# Shaping a helical minibinder to a DUF86 protein

Nonpolar side chains gain from leaving water, while charged and polar groups pay for burial unless they find partners. The site on this target, a bacterial DUF86 domain-containing protein, poses both problems at once: its largely helical surface mixes isoleucine, valine and methionine with acids, lysines and asparagines.

Target sequence: MFRSNEALFKHIFDEIAFLETEIANMTKEMFLKDEKTQRAFARSIEIIGEAVKNISNDVTAKYSEIPWRNIAGMRDKLIHGYFSIDYEIVWDVAKNIIPKFKSQLTRIMEKEK

Starting binder, 86 residues: PTPKEQSRRLLIIVKLVAAFKEGPELYETIKQLVKDIRGPTEEVVLEMIKDHKEELKNPKTKENEKKAIRIAIEFLKEKLEEVRAQ

Predicted starting complex, target first:
């Protein structure tokens, strides 16, 4: 059951690790001026959301306190402009939401070892 | 970005945070989000307060989101006093 989702979790943790490393090296002001990093962050959040969509229902039902739908749907919150991603929202998601989600996933991994 | 755009951004992230955090963690996160608004004009802060208050009246807004919005209004009022004192 849980082991069928391990590749998805590894993908998610890889993207989170990237976001953590980059955030440690910059300010919001630097981020808003750095188009390459902006695109990379938005892509990482998209990858996380897509991976979450593929996590099996038995896992998401067992850990229903985690807001799986908000993570899976987060891309749509970032892209609500015709030609634009709102990079202030991207920054705030990476800074304030992703660390909490990492903590929640880490607790799952501990319980399912 | 216009005052309306800045207000929309804050409201989106406040509601997103509400899905992941509660209690003291939610309170501290919203406090920091508002404190980190850099150099807002009085007009921008007033627009934020107005839009957050309007969102409390929205029947589609979930209770956890309303709690986060009330916290945001508390700190936006404090931010307003700071801006006015400058």

The binder's first helix lies along the target's I89, V93, I97 and I71, while binder R9, E25 and R38 form salt bridges. Each mutant is compared with the baseline, the best design so far. Every structure and outcome here is computed, and none has been checked by experiment.

## 1. R8->K and L16->I

Together, R8->K and L16->I rank worse. Both sit in the binder's first helix. Lysine loses arginine's faint contact with target D86, while isoleucine keeps target K77 and I97 and adds M74. This pair alone cannot show which change is costly.

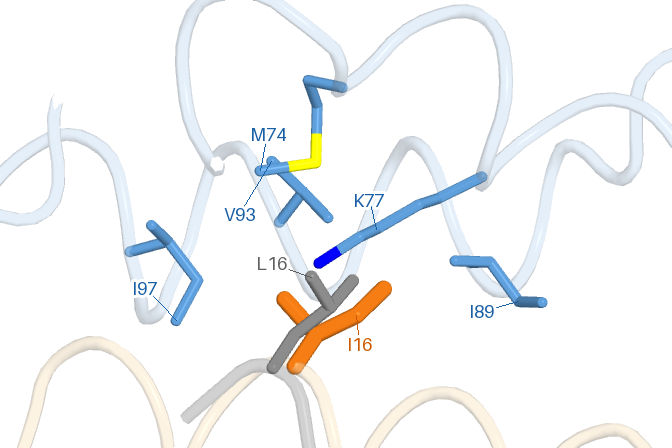
L16->I near target M74, K77 and I97, with the old side chain gray, the new one orange and target residues blue. The close-ups each come from a single predicted structure, whose polar contacts are dashed; the text follows the consensus of the predictions, so the two can differ.

## 2. Q6->K and L33->V

Predicted affinity decreases with Q6->K and L33->V. Binder position 6 has no lasting target contact either way. In the second helix, L33 grazes target D92 and N96, and the shorter valine grazes only N96. Such marginal contacts explain little.

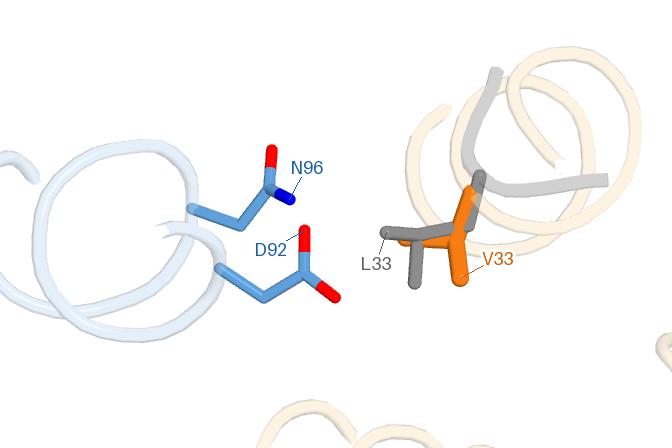
L33->V near target D92 and N96.

## 3. L16->I

On its own, L16->I is predicted to be harmful. Yet isoleucine adds target M74 and V93 to leucine's K77 and I97, so the contacts do not explain the loss. Branching next to the backbone may suit the helix less well.

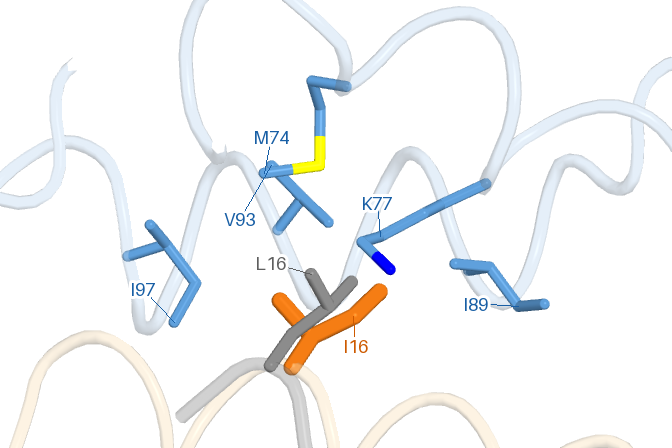
L16->I among target M74, K77, V93 and I97.

## 4. F20->R

F20->R is predicted to destabilize the complex greatly. The binder's phenylalanine, late in the first helix, covers target P67, N70, I71 and I97; with arginine, no reliable binding arrangement emerges. Burying a charge in this mostly nonpolar patch is probably too costly.

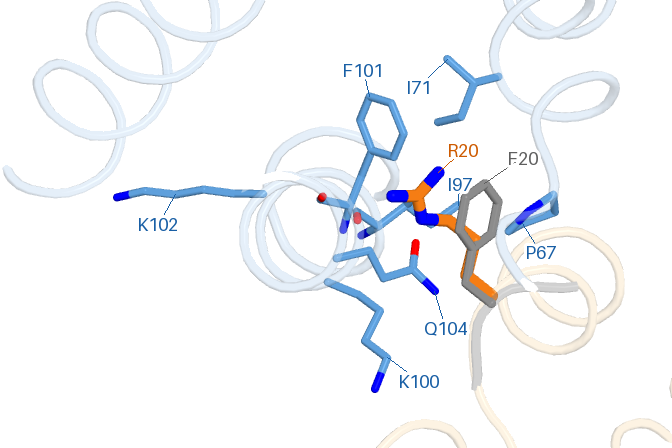
F20->R, laid onto the earlier pose, near target P67, I71 and I97.

## 5. K21->R and E25->D

The mutant with K21->R and E25->D ranks worse. In the binder's loop, arginine retains lysine's hydrogen bond to the backbone of target N96 but approaches the positive target K100. The shorter aspartate keeps the salt bridge to K100 but loses glutamate's packing there. Either repulsion or lost packing could be responsible.

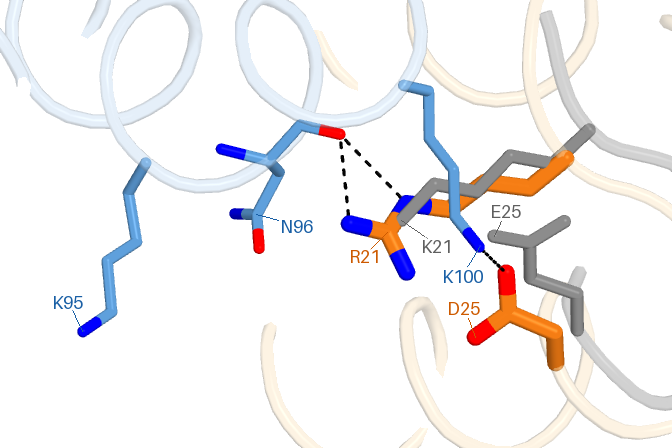
K21->R and E25->D near target N96 and K100.

## 6. R38->I

Predicted affinity decreases sharply with R38->I. This binder loop arginine forms a salt bridge with target E29, which isoleucine cannot do. The mutant has no dependable modelled placement, so the lost ion pair is a plausible but perhaps partial explanation.

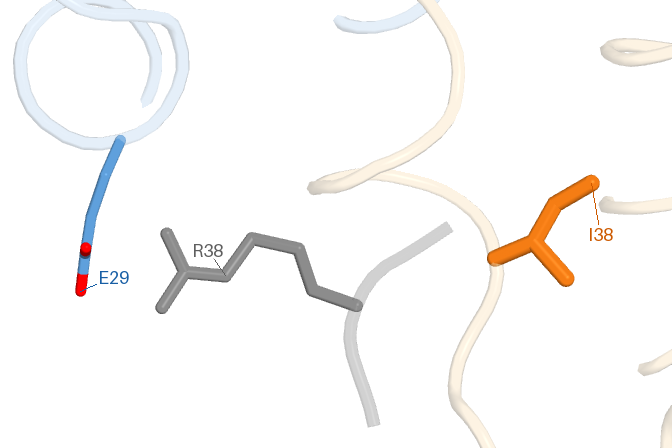
R38->I, laid onto the earlier pose, beside target E29.

## 7. A19->E

A19->E is predicted to be harmful. The binder's alanine rests against target P67 and N70, whereas glutamate touches only N70. A small nonpolar group seems to suit the proline ring better than a long, charged one.

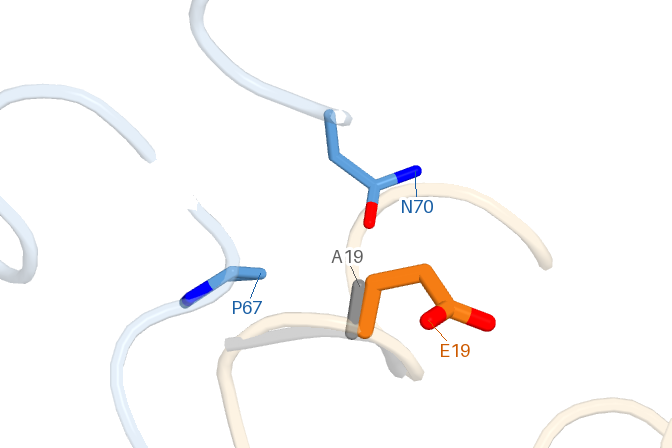
A19->E near target P67 and N70.

## 8. L16->V

With L16->V, the mutant ranks far worse. The binder's leucine meets target K77 and I97, but the valine version cannot be placed with confidence. Valine shares isoleucine's branching and is a carbon smaller, so it may also leave this space underfilled.

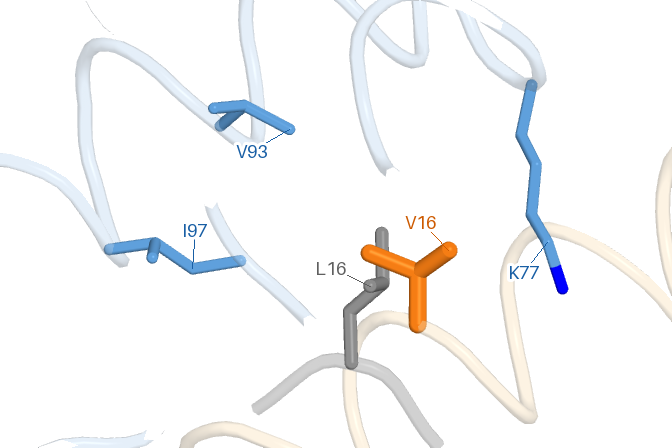
L16->V near target K77, V93 and I97.

## 9. L16->I and K21->F

Combining L16->I with K21->F increases predicted affinity. Isoleucine again adds target M74. Phenylalanine gives up the hydrogen bond to target N96 and lies against K100, whose hydrocarbon stem can support a ring; binder T29 also leaves N96. Since L16->I alone ranks worse, K21->F is the likely source of the gain. Both enter the baseline.

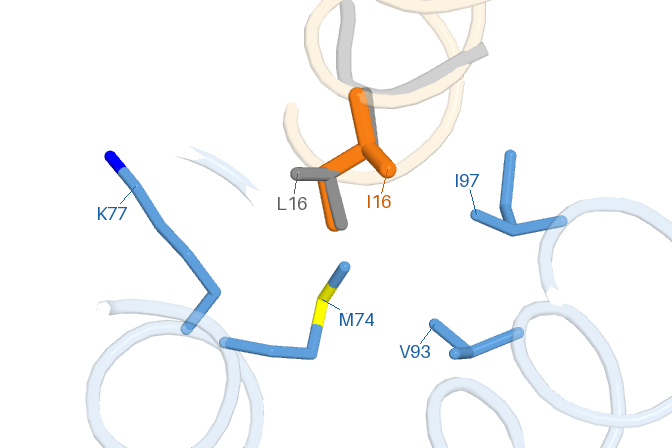
L16->I near target M74, K77, V93 and I97.

## 10. R9->E and I12->E

R9->E with I12->E is predicted to be very harmful. Binder R9 loses its salt bridges to target D86 and E88, both positions leave target I89, and the binder shifts. Its E9 now meets target G81 and Y82, and its E12 meets K77. Acids probably fit poorly on the original acidic and nonpolar surface, though their effects cannot be separated.

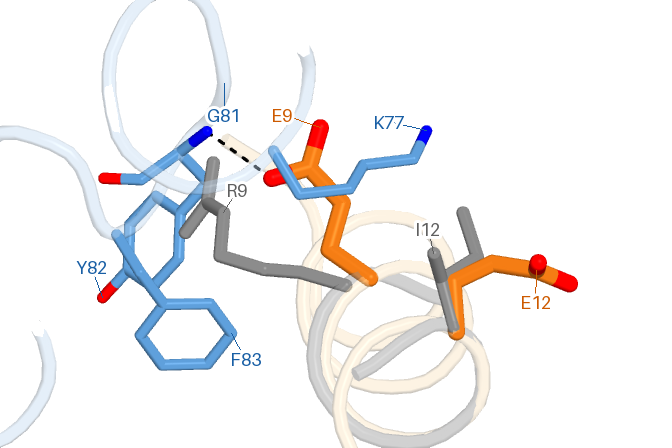
R9->E and I12->E near target K77, G81 and Y82, with the old binder laid onto the new pose.

## 11. I13->M and P24->E

The pair I13->M and P24->E is predicted to stabilize the complex, and both are carried forward. In the first helix, I13 touches target D92, while the longer, flexible methionine also reaches V93. Binder position 24 makes no persistent contact, but could act through the second helix, so the credit stays with the pair.

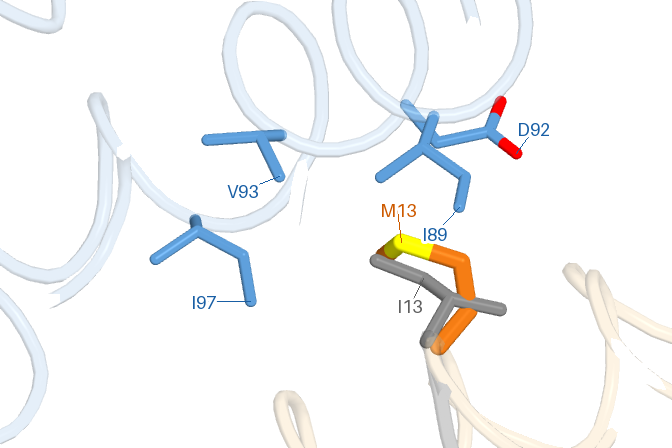
I13->M near target D92 and V93.

## 12. I16->L and R38->K

Predicted affinity is about unchanged with I16->L and R38->K, so the baseline stays. Leucine keeps target M74 and K77 but loses I97, while binder A19 and F20 gain target P67 and F101, respectively. Lysine preserves the salt bridge to target E29, suggesting that either positive residue can serve, although opposing effects could cancel.

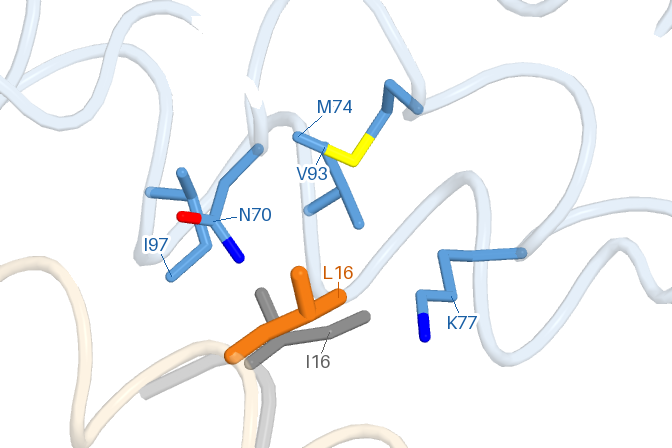
I16->L near target M74, K77 and I97.

## 13. R8->H and F20->K

The mutant carrying R8->H and F20->K ranks far worse. In the baseline, binder R8 hydrogen-bonds to target H80, and F20 covers the nonpolar patch, now including target M74. The mutant finds no credible docking position. The echo of F20->R points toward the lysine, though histidine may contribute.

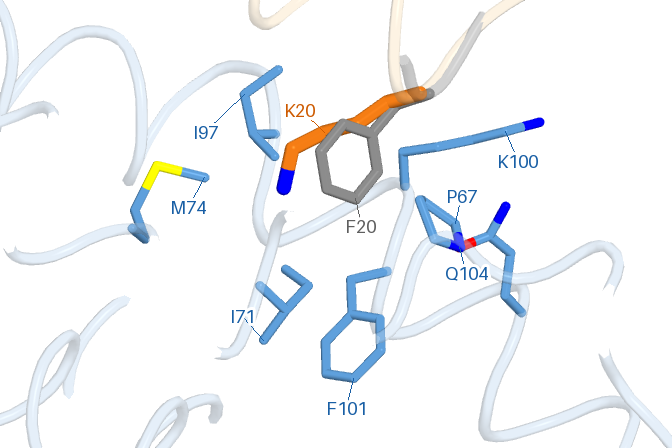
F20->K, laid onto the earlier pose, near target P67, I71, M74 and I97.

## 14. M13->I and R38->P

Together, M13->I and R38->P are predicted to destabilize the complex. Isoleucine loses target V93, and proline loses the salt bridge to target E29; either could matter. The decline is milder than with R38->I on an earlier baseline, so losing that bridge does not always undo the modelled complex.

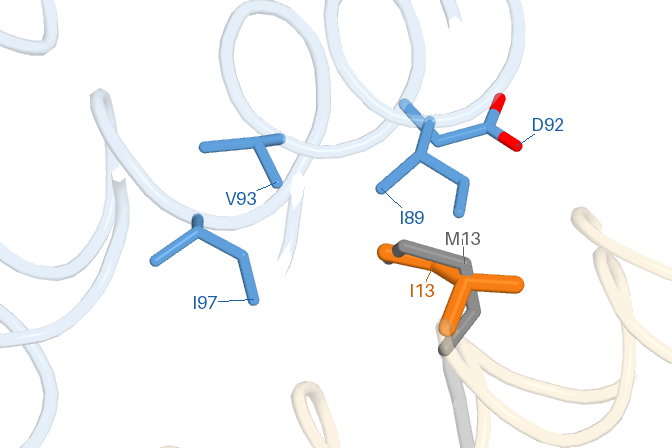
M13->I near target D92 and V93.

## 15. R8->Q

R8->Q is predicted to be harmless but brings no gain, and the baseline keeps arginine. Glutamine gives up both the hydrogen bond and the packing with target H80. That interaction appears dispensable, which strengthens the case against F20->K in mutant 13.

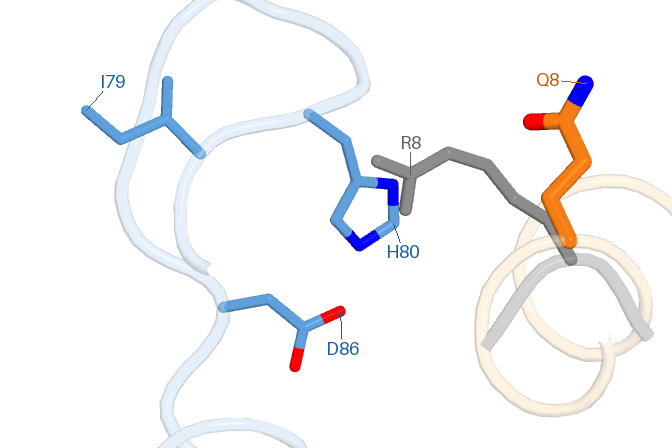
R8->Q near target I79, H80 and D86.

## 16. M13->L

Predicted affinity decreases with M13->L. Leucine keeps target D92 but trades V93 for I89, and binder R8 loses its hydrogen bond to target H80. This single change favors methionine over leucine, perhaps because an unbranched chain fits more easily between the helices.

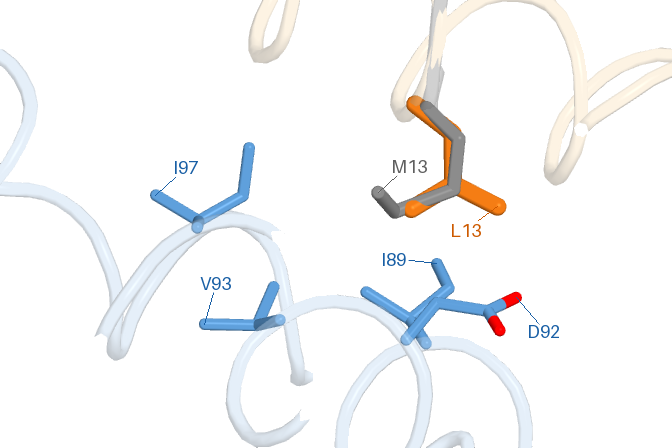
M13->L near target I89, D92 and V93.

## 17. F21->L

F21->L ranks worse. Both residues touch target K100, and binder T29 even regains target N96, so the partners alone do not explain the result. A broad, flat ring may cover the lysine's stem better than leucine does.

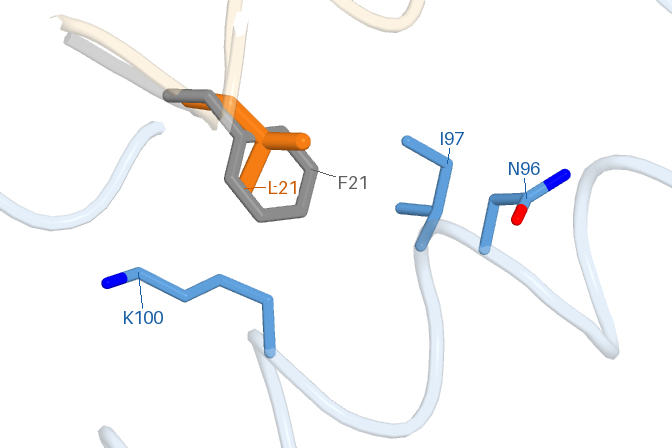
F21->L near target N96 and K100.

## 18. V17->Y

V17->Y is predicted to be helpful and joins the baseline. The first-helix valine only brushes target I97. Tyrosine presses against I97 and D92 and hydrogen-bonds to D92 and N96, so its ring and hydroxyl appear well matched to this border between nonpolar and polar surface. The gain comes despite binder R9 losing its salt bridge to target E88.

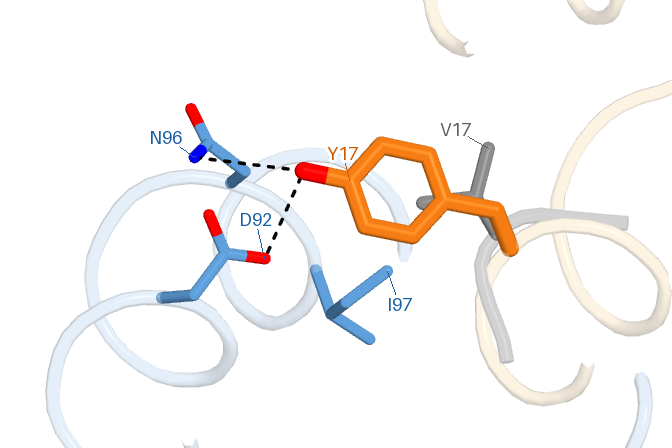
V17->Y near target D92, N96 and I97.

## 19. E5->T

With E5->T, the mutant ranks about the same, and the baseline is retained. Both side chains merely skim target H80 from the start of the binder's first helix, so charge here seems to matter little.

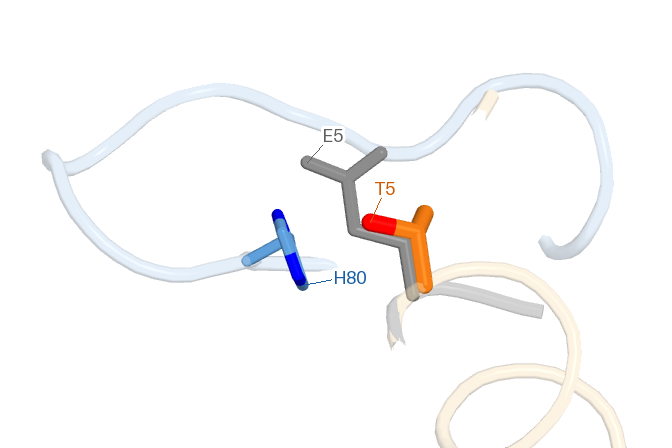
E5->T beside target H80.

## What the predictions favor

The best design is mutant 18, carrying I13->M, L16->I, V17->Y, K21->F and P24->E. It ranks far better than the start, and its interface is predicted with confidence.

Final binder: PTPKEQSRRLLIMVKIYAAFFEGEELYETIKQLVKDIRGPTEEVVLEMIKDHKEELKNPKTKENEKKAIRIAIEFLKEKLEEVRAQ

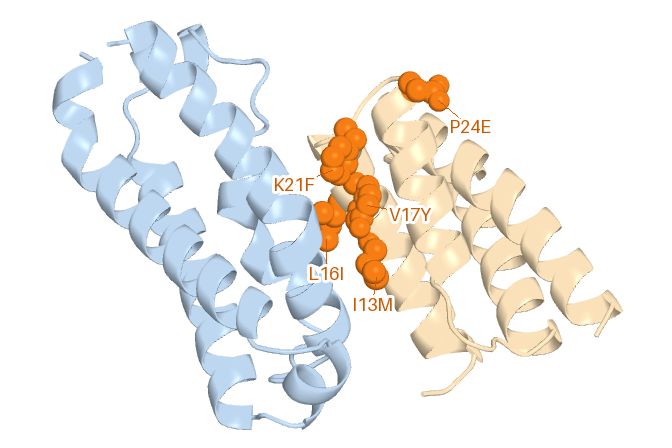
The final complex, with the target pale blue, the binder pale orange and side chains that differ from the start as orange spheres.

The predictions favor a largely nonpolar core along the binder's first helix: F20 over target P67, I71, M74 and I97, isoleucine or leucine at 16 by M74 and K77, methionine at 13 by I89 and D92, and a small A19 by N70. At the border, binder Y17 offers a ring to target I97 and hydrogen bonds to D92 and N96, while binder F21 covers target K100.

Around this core, the favored design pairs binder R9 with target D86, E25 with target K100, and a positive residue at 38 with target E29, though the evidence for the first two comes only from double changes. Binder positions 5 and 8 appear tolerant.

The predictions argue against positive charge at binder position 20, glutamate at 19 or at 9 and 12 together, valine at 16, leucine at 13 or 21, and isoleucine at 38.